# Mutating a minibinder against a fungal NACHT-NTPase N-terminal domain

Our target was the NACHT-NTPase and P-loop NTPases N-terminal domain-containing protein from Sordariomycetes.

Target sequence: MPGEATKSQVLRSLDEAAYAFKRTIKSCDAIQDVAGLPEAFPVVAKRLSVLVALLESMKTYLETGQETQEIKEKYTAVYQLAEVSRKQAGYLQDLFVAVTAANDAVPKLERYRKAVADGDGTRIESVLKDLLERAVNVAVAPLVGDDLIKELQEALEEVAALKPSLKEDPKGAVTLNNYSEGSQFYHGGKGNQNHCSGGIQITGDSATNNITSDNKSRPAN

Starting binder: SRLRRIIRRYYSEEEGRLLYRAVEEFERTGDVDRFIAALYRADDRGKIKLNVLFELMDEAYALAQ

Computed backbone of the complex, before any changes:
């Protein structure tokens, strides 16, 4: 990270981040059929607009407001928020794009799960929650008005209350190893560890991450 | 150029045609503001991955130093 951000760098980064969120919001509008998506999708799509409003409010203040020493001391924090925002907006857009088509042979939830796995592994609501937490820390008067500060806090509360958009990692993996007949994945002959130590596990089964390459292939340039 | 390598990493020649055109103009003129405007126009015409768009902008600003 640079040591100190200039006003020009801050304003540029605010413009880029706002543009990125606006483009991400437009990707939400391109979704052909929202039925069946986790509730996190419409909530995240709705609450992205508060981040656009925040970025634009800070830009307007820095362009027109009094440039006190106190405000200059906030340039780096505003710059850091904007830089994280534009990067995370790109990831959010990839998640929305993954579920755009209604008539794909792969179900929307599976496309979402793959996009999370191909990206940074973070669920869509967790990304927005982190952005809103960062935003709340930066959004103070006089840089940001009280109504917008309240809206940010309300957005954070709503996003923080969402049910996970993907199943959590199973804590029951140890329990399954103790007795494995409860799931049909052992039908091929594997029992629990009391009575079939050594044969595990599972079943032949696949490893969630054993496939080592991403399967994107493109014609050579 | 580093700009062309960024594009090639993500796009074929056909997919990145507008991006390569913008890079050619920037290499000829050195005009970073015009390049940024061309990148935004290319994005408006054909959706560019946001992180690629910003990687190109960041590199162009660095080259214009």
């Amino acid at each position: 990270m640079p040591g100190e951000a200039t006003k020009s760098q801050v304003l540029r980064s605010l413009d880029e981040a706002a543009y990125a969120f606006k483009r991400t919001i437009k990707s939400c509008d391109a979704i052909q059929d929202v039925a069946g998506l986790p509730e996190a999708f419409p909530v995240v799509a709705k609450r992205l607009s508060v981040l656009v409003a925040l970025l634009e409010s800070m830009k307007t203040y820095l362009e027109t407001g009094q440039e006190t020493q106190e405000i200059k001391e906030k340039y780096t924090a505003v710059y850091q928020l904007a830089e994280v925002s534009r990067k995370q907006a790109g990831y959010l857009q990839d998640l929305f794009v993954a579920v755009t088509a209604a008539n794909d042979a792969v179900p929307k939830l599976e496309r979402y799960r793959k996009a999370v796995a191909d990206g940074d592994g973070t669920r869509i609501e967790s990304v927005l929650k982190d952005l809103l937490e960062r935003a709340v820390n930066v959004a103070v008067a006089p840089l940001v008005g009280d109504d917008l500060i309240k809206e940010l806090q309300e957005a954070l509360e709503e996003v923080a209350a969402l049910k996970p958009s993907l199943k959590e990692d199973p804590k029951g993996a140890v329990t399954l190893n103790n007795y494995s007949e409860g799931s049909q994945f052992y039908h091929g002959g594997k029992g629990n560890q009391n009575h079939c130590s050594g044969g595990i596990q599972i079943t032949g089964d696949s490893a969630t991450n054993n496939i080592t390459s991403d399967n994107k292939s493109r014609p050579a340039n | 150029s580093r700009l062309r390598r960024i594009i090639r990493r993500y796009y074929s020649e056909e997919e990145g045609r507008l991006l390569y055109r913008a890079v050619e103009e920037f290499e000829r003129t050195g005009d970073v503001d015009r390049f940024i405007a061309a990148l935004y126009r290319a994005d408006d015409r054909g959706k560019i991955k946001l992180n690629v768009l910003f990687e190109l902008m960041d590199e162009a600003y660095a080259l214009a130093q």

All structures and binding effects here are model predictions, and experiments might tell a different story.

## Ser12Tyr and Asp58Glu

We began with the binder's Ser12, in a loop with no steady target contact, and Asp58, on helix 4, which formed a salt bridge with target Arg86 near the like-charged Glu16.

The modelled interface deteriorated. Tyr12 found no lasting partner. Glu58 kept the bridge, but in a shifted pose it lay near another acid, target Glu83. The longer side chain may simply have traded one repulsion for another.

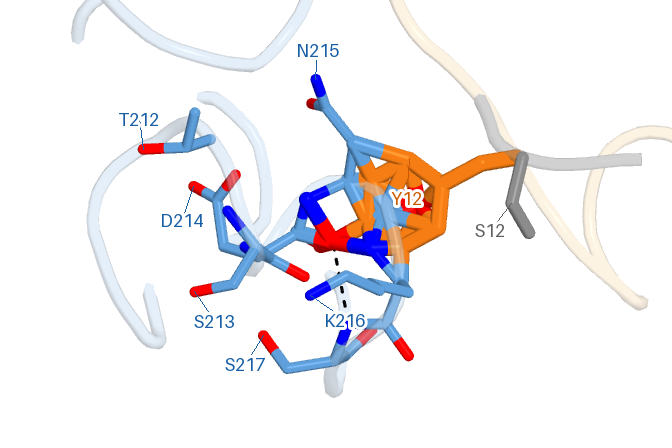
Ser12Tyr with target residues Thr212 to Ser217, showing the old side chain in gray, the new one in orange and the target's residues in blue. Only one of the repeated predictions is pictured each time, with dashes for its possible hydrogen bonds; only those that persist from model to model count as bonds in the text.

## Leu50Phe and Tyr61Arg

Both mutations fell on the binder's helix 4. Leu50 nestled among target Ala20, Arg23, Ala89, Gly90 and Gln93, while Tyr61 leaned against target Arg12.

Predicted affinity was far lower. Arg61 stayed against Arg12, despite their like charges, and gained a salt bridge to target Glu16. Phe50 kept the leucine's neighbors, but the pose moved. I suspect the rigid ring fitted poorly in that space.

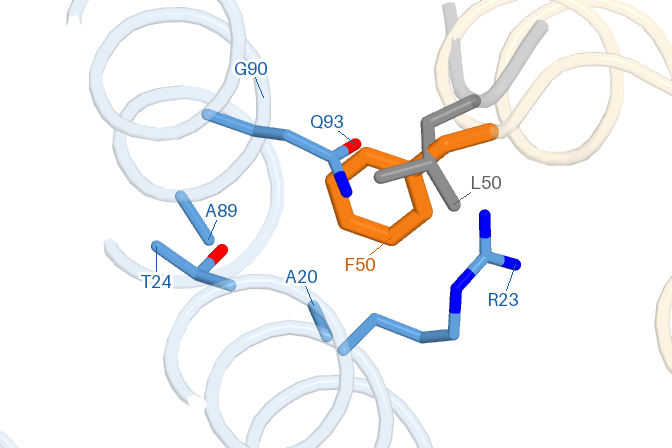
Leu50Phe among target Ala20, Arg23, Ala89, Gly90 and Gln93.

## Arg8Leu and Tyr61Phe

The binder's Arg8, on helix 1, had no regular partner on the target. Tyr61, beside target Arg12, here lost only its hydroxyl.

This pair was predicted to be harmful. Leu8 stayed out of contact and Phe61 still met Arg12. As the binder shifted, its Leu50 replaced its Asp43 in packing against target Tyr19. These small differences offer no clear explanation.

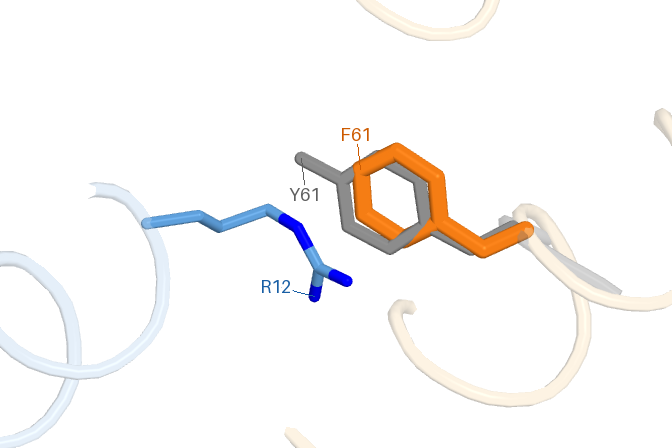
Tyr61Phe beside target Arg12.

## Asp43Phe and Phe54Tyr

Now consider the binder's Asp43, on helix 3. It lay against target Tyr19 and Arg23, hydrogen-bonding to the first and forming a salt bridge with the second. Phe54, on helix 4, covered target Glu16, Ala20 and Arg86.

The mutant was predicted to be severely damaging, and could not be placed reliably on the target. A phenylalanine side chain cannot make the aspartate's polar bonds, and Tyr54 may have pushed a hydroxyl into a snug contact. Either could have been responsible.

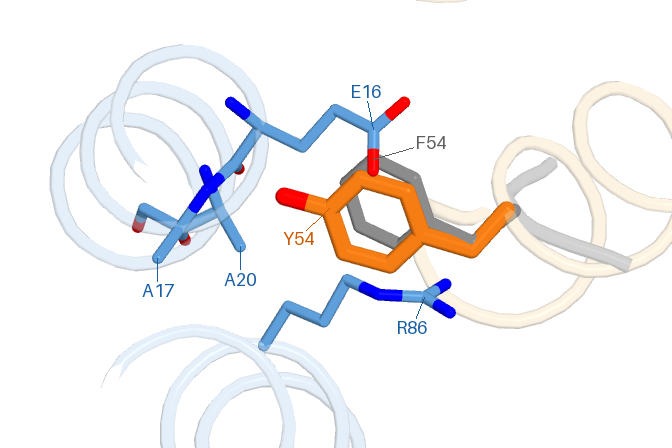
Phe54Tyr with target Glu16, Ala17, Ala20 and Arg86.

## Leu50Asn and Leu53Met

Here were two leucines on the binder's helix 4: Leu50, seated against target Ala20, Ala89, Gly90 and their neighbors, and Leu53, which only grazed target Tyr19.

The modelled interface deteriorated drastically, leaving no trustworthy pose. Asparagine is close to leucine in size, but its amide needs hydrogen-bond partners that alanine and glycine do little to supply. That seems the likelier cause, although Met53 was not tested alone.

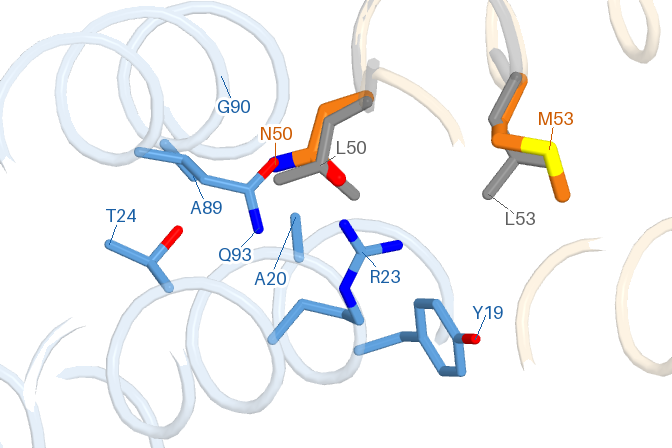
Leu50Asn and Leu53Met with target Tyr19, Ala20, Arg23, Ala89, Gly90 and Gln93.

## Leu50Phe and Leu63Glu

This mutant put phenylalanine at the binder's Leu50, between target Ala20 and Gly90. It also changed Leu63, farther along helix 4 and clear of the target.

Again, predicted affinity fell steeply. Phe50 did not reach target Ala89, the pose shifted, and the binder's Lys49 lost its salt bridge to target Asp94. Glu63 made no steady contact. Two different pairings now cast suspicion on the ring at position 50.

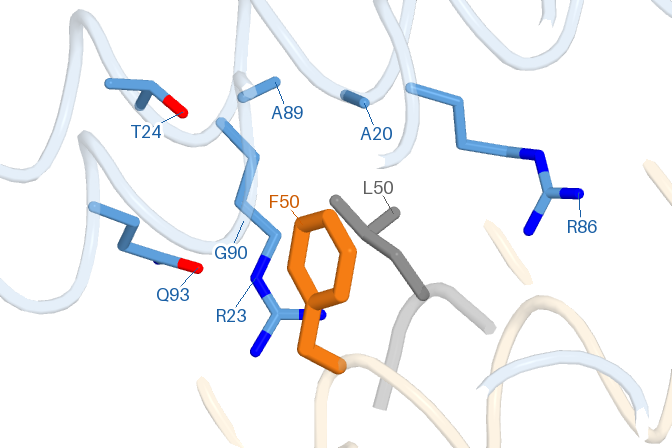
Leu50Phe with target Ala20, Arg23, Ala89, Gly90 and Gln93.

## Ile48Val and Asp58Asn

Ile48, in the loop before the binder's helix 4, made a backbone hydrogen bond with target Arg23. Asp58 paired with target Arg86.

Conservative as they looked, the mutations were predicted to be very harmful. Val48 kept the backbone bond, while neutral Asn58 only brushed target Glu16 and Arg86 in a shifted pose. Losing the bridge may have mattered in this design, but the smaller valine could also have loosened the loop.

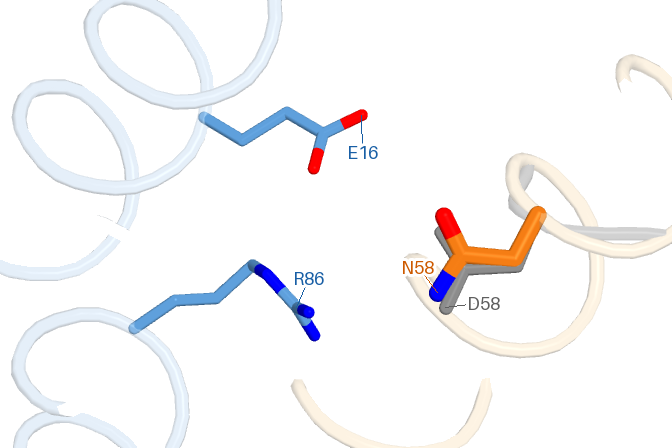
Asp58Asn near target Glu16 and Arg86.

## Lys49Arg and Tyr61Asn

In the same binder loop, Lys49 formed a salt bridge with target Asp94. Its mutation came with a shortening of Tyr61, the neighbor of target Arg12.

Predicted affinity was lower. Arg49 preserved the bridge, but Asn61 hardly reached Arg12, and the binder adopted a different pose. Asparagine was probably too short to replace the tyrosine's packing.

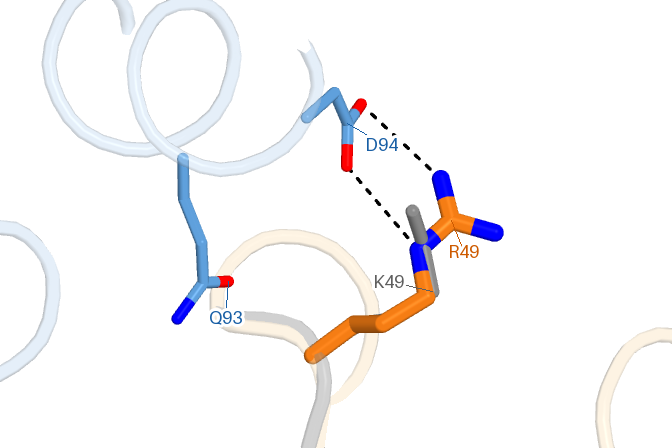
Lys49Arg beside target Gln93 and Asp94.

## Arg45Ala and Tyr61Arg

The binder's Arg45, on helix 3, made no consistent target contact. It became alanine, while Tyr61, resting on target Arg12, became arginine.

The modelled interface improved, and this mutant became the best design so far, with both mutations carried forward. In a different pose, Arg61 lay along Arg12 and formed a salt bridge with target Glu16, which plausibly outweighed the repulsion between the arginines. Ala45 touched nothing steadily, though it may have helped indirectly. Remember that Arg61 made the same bridge alongside Phe50, so that earlier loss probably came from the phenylalanine.

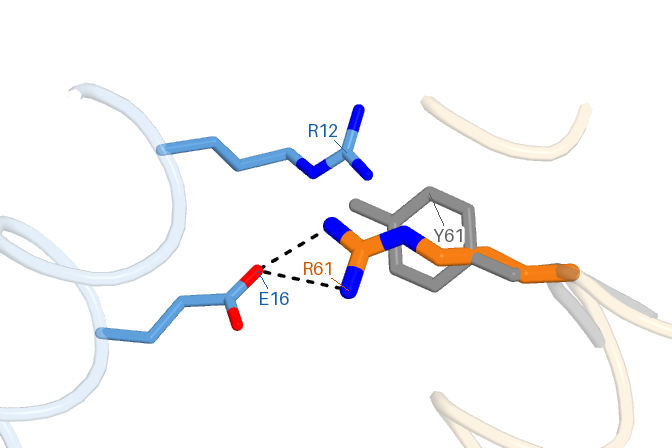
Tyr61Arg with target Arg12 and Glu16.

## Leu50Phe and Arg61Leu

In the new pose, the binder's Leu50 touched target Tyr19, Ala20, Arg23, Gly90 and Gln93, with a backbone hydrogen bond to Gln93. Arg61 spanned target Arg12 and Glu16.

Replacing both was predicted to be highly damaging. Phe50 reached Ala89 but gave up Tyr19 and the backbone bond. Leu61 packed against Arg12 but could not pair with Glu16, which now had the binder's acidic Asp58 nearby. Poorer fit and poorer charge matching may both have contributed.

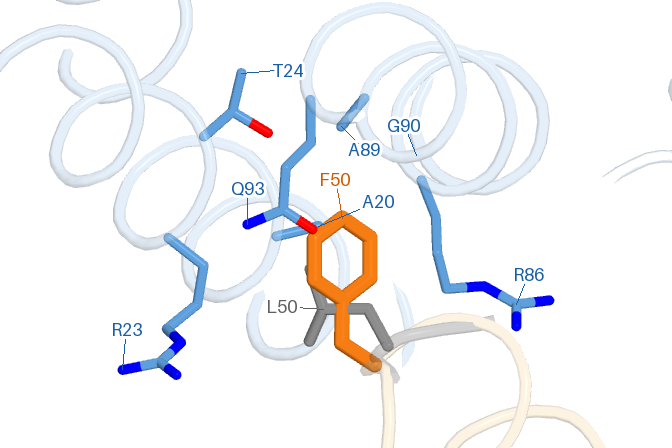
Leu50Phe with target Ala20, Arg23, Ala89, Gly90 and Gln93.

## Arg9Ser and Asp58Gln

Arg9, on the binder's helix 1, only skimmed target Cys196. Asp58 still held its salt bridge to target Arg86.

These mutations were predicted to be tolerated, with no clear gain, and were not kept. With a shift in pose, Ser9 grazed target Arg218 and Pro219, and Gln58 lightly touched target Glu83 and Arg86. So the bridge appeared dispensable here, perhaps because the binder now had Arg61 holding target Glu16.

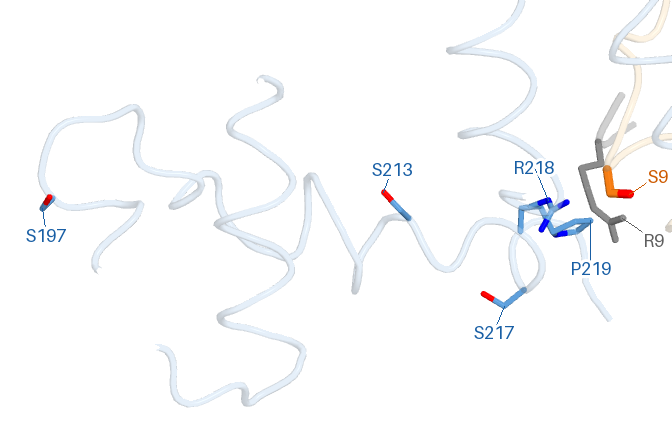
Arg9Ser near target Ser217, Arg218 and Pro219.

## Leu50Val and Arg61Ile

What about beta-branched side chains? They replaced the binder's Leu50, which reached from target Tyr19 across to Gln93, and Arg61, the partner of target Arg12 and Glu16.

Predicted affinity dropped sharply. The binder took a different pose, with Val50 touching only Tyr19 and Ala20, and Ile61 making no steady contact. Valine was probably too short to span the site, and the Glu16 bridge was gone too.

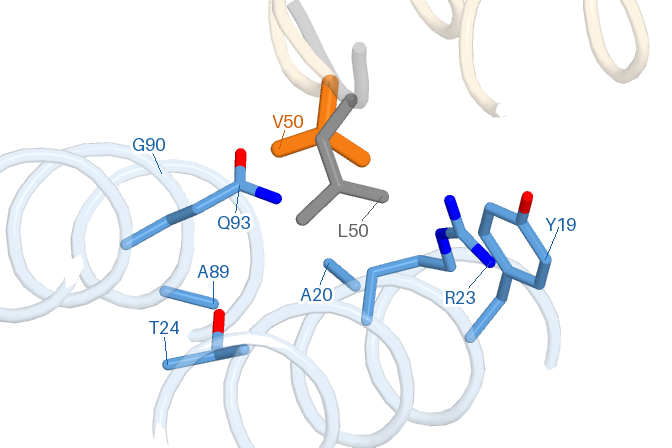
Leu50Val with target Tyr19, Ala20, Arg23, Gly90 and Gln93.

## Arg9Asp and Glu15Lys

This mutant reversed two binder charges: Arg9, in glancing contact with target Cys196, and Glu15, in a loop with no stable target partner.

The swap was predicted to be harmless but no advance, so the best design so far stood. The pose shifted, and neither new residue engaged the target, which probably explains why their charges mattered so little.

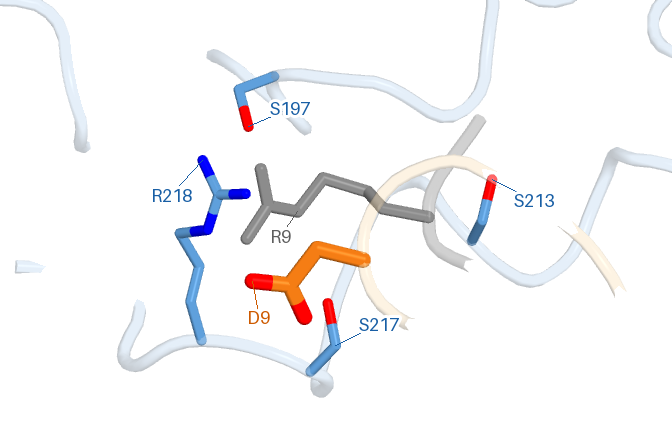
Arg9Asp with target Ser197, Ser213, Ser217 and Arg218.

## Arg9Gln and Tyr11Ile

The binder's Arg9 and Tyr11, the latter in the loop after helix 1, each just brushed target Cys196.

Predicted affinity was essentially unchanged, and neither mutation was retained. Both new side chains lacked steady contacts. A shift brought binder Leu50, Asn51 and Leu53 against target Ala89, Gly90 and Tyr19, respectively, without net benefit. The Cys196 contact seems to have been incidental.

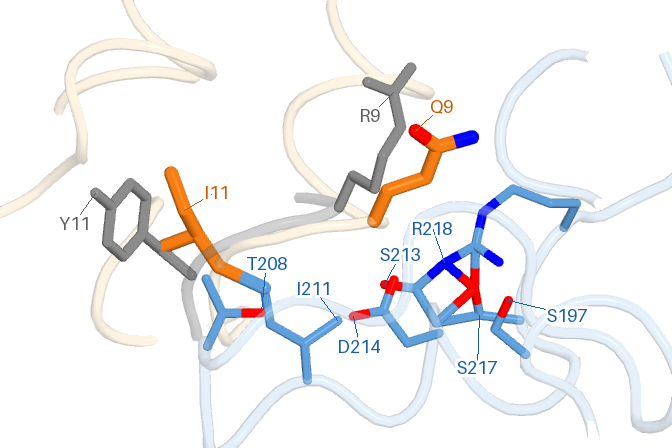
Arg9Gln and Tyr11Ile with target Ser197, Thr208, Ile211, Ser213 and Arg218.

## Arg5His and Asp44Thr

Neither Arg5, on the binder's helix 1, nor Asp44, on helix 3, had a persistent contact with the target.

The modelled interface held about level, and the best design so far stayed in place. His5 and Thr44 also went unpartnered. Target Arg23 lost a backbone hydrogen bond with binder Asp43, but gained one with Ile48 and packed against Lys47. Those exchanges may have cancelled out.

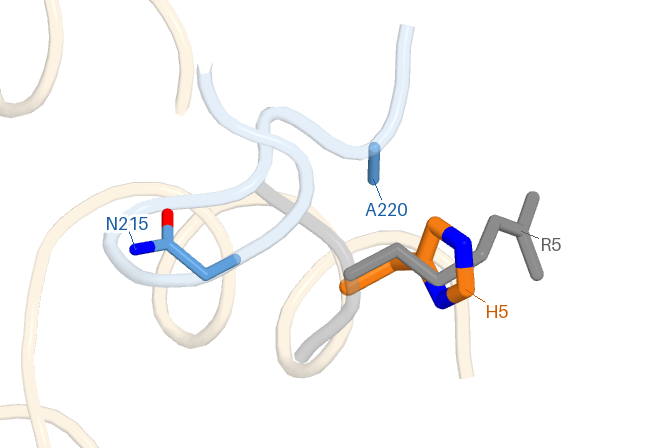
Arg5His with target Asn215 and Ala220.

## Phe26Tyr and Asp43Ser

Phe26, on the binder's helix 2, had no steady target contact. Asp43 hydrogen-bonded to target Tyr19 and held target Arg23 through both a salt bridge and a backbone bond.

The pair was predicted to be advantageous, and both mutations entered the best design so far. Ser43 gave up the salt bridge, yet hydrogen-bonded to both target residues, kept the backbone bond and packed against Tyr19. As the pose shifted, binder Asp44 also bonded to Tyr19, Leu53 settled against it, and Asn51 met target Gly90. A smaller polar residue may have allowed closer seating, although Tyr26, still out of contact, could have contributed.

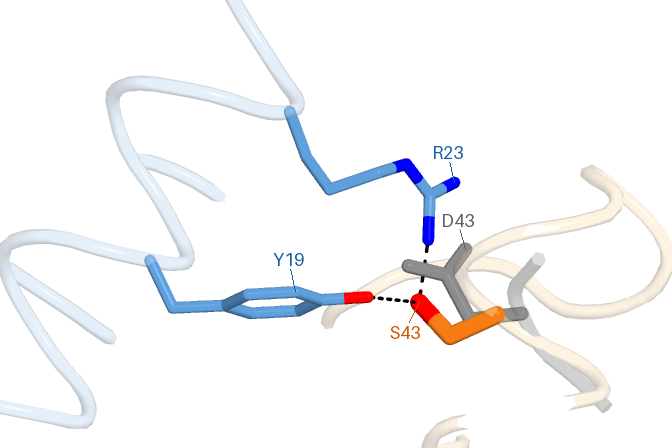
Asp43Ser with target Tyr19 and Arg23.

## Leu50Ala and Arg61Lys

The binder's Leu50 now touched target Tyr19, Ala20, Arg23, Ala89, Gly90 and Gln93, while Arg61 still bridged to target Glu16 beside Arg12.

With alanine and lysine there, the modelled interface deteriorated badly, and no dependable pose emerged. Lysine at least preserved the charge, whereas alanine removed most of a central hydrophobic side chain. I would suspect that lost packing first.

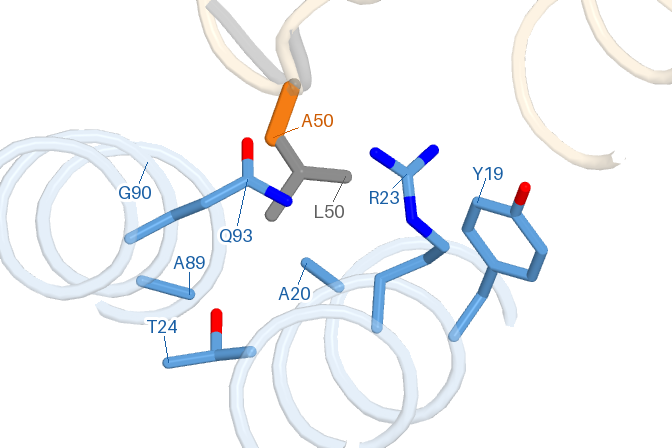
Leu50Ala with target Tyr19, Ala20, Arg23, Ala89, Gly90 and Gln93.

## Tyr40Met and Phe54Arg

This mutant removed two binder rings: Tyr40, on helix 3 against target Tyr19, and Phe54, over target Glu16, Ala20 and Arg86.

It was predicted to be extremely harmful, and its position on the target was uncertain. Arg54 would bring a positive charge close to Arg86 and a polar group over Ala20, while methionine lacks the tyrosine's flat face. We cannot separate the two effects.

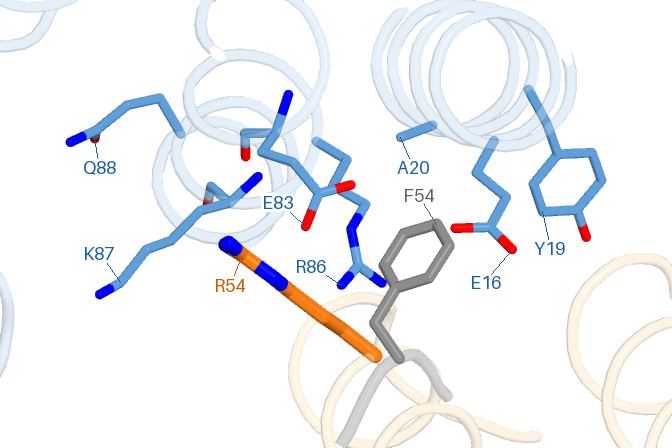
Phe54Arg with target Glu16, Ala20, Glu83 and Arg86.

## What this target wants from a binder

The best design overall carried Phe26Tyr, Asp43Ser, Arg45Ala and Tyr61Arg. Its interface was modelled with confidence, and its predicted affinity was far higher than at the start.

Final binder: SRLRRIIRRYYSEEEGRLLYRAVEEYERTGDVDRFIAALYRASDAGKIKLNVLFELMDEARALAQ

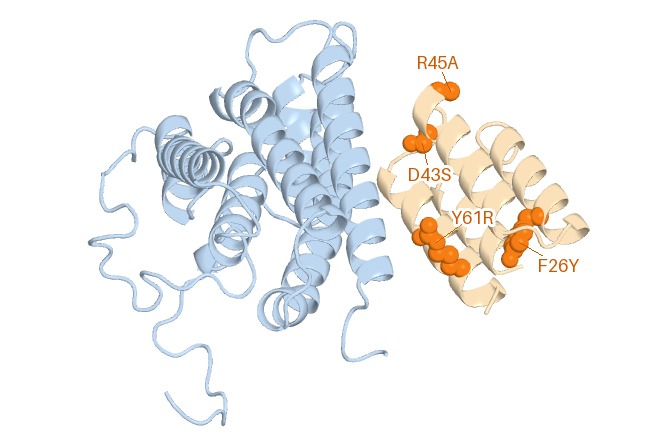
The whole final complex, with the target in pale blue, the binder in pale orange and side chains that differ from the start as orange spheres.

So what did the predictions favor? At the center, they favored leucine at binder position 50, between target Ala20 and Gly90, and phenylalanine at 54, over target Glu16, Ala20 and Arg86. Every mutant that made position 50 bulkier, smaller or polar fared far worse, as did those with tyrosine or arginine at 54, though each carried a second mutation.

Around that core, they favored a small hydrogen-bonding residue at binder position 43, facing target Tyr19 and Arg23, supported by the binder's Tyr40, Asp44 and Leu53 on that tyrosine. At 61 they favored arginine, long enough to lie along target Arg12 and pair with Glu16. Binder Lys49 and Asn51 engaged target Asp94, and Asp58 paired with target Arg86, although glutamine was tolerated there once Arg61 was present. Changes in and just after helix 1 brought no predicted gain. The predictions argued for preserving the hydrophobic core, avoiding a ring at 43 or a short or nonpolar residue at 61, and refining the polar contacts around the rim.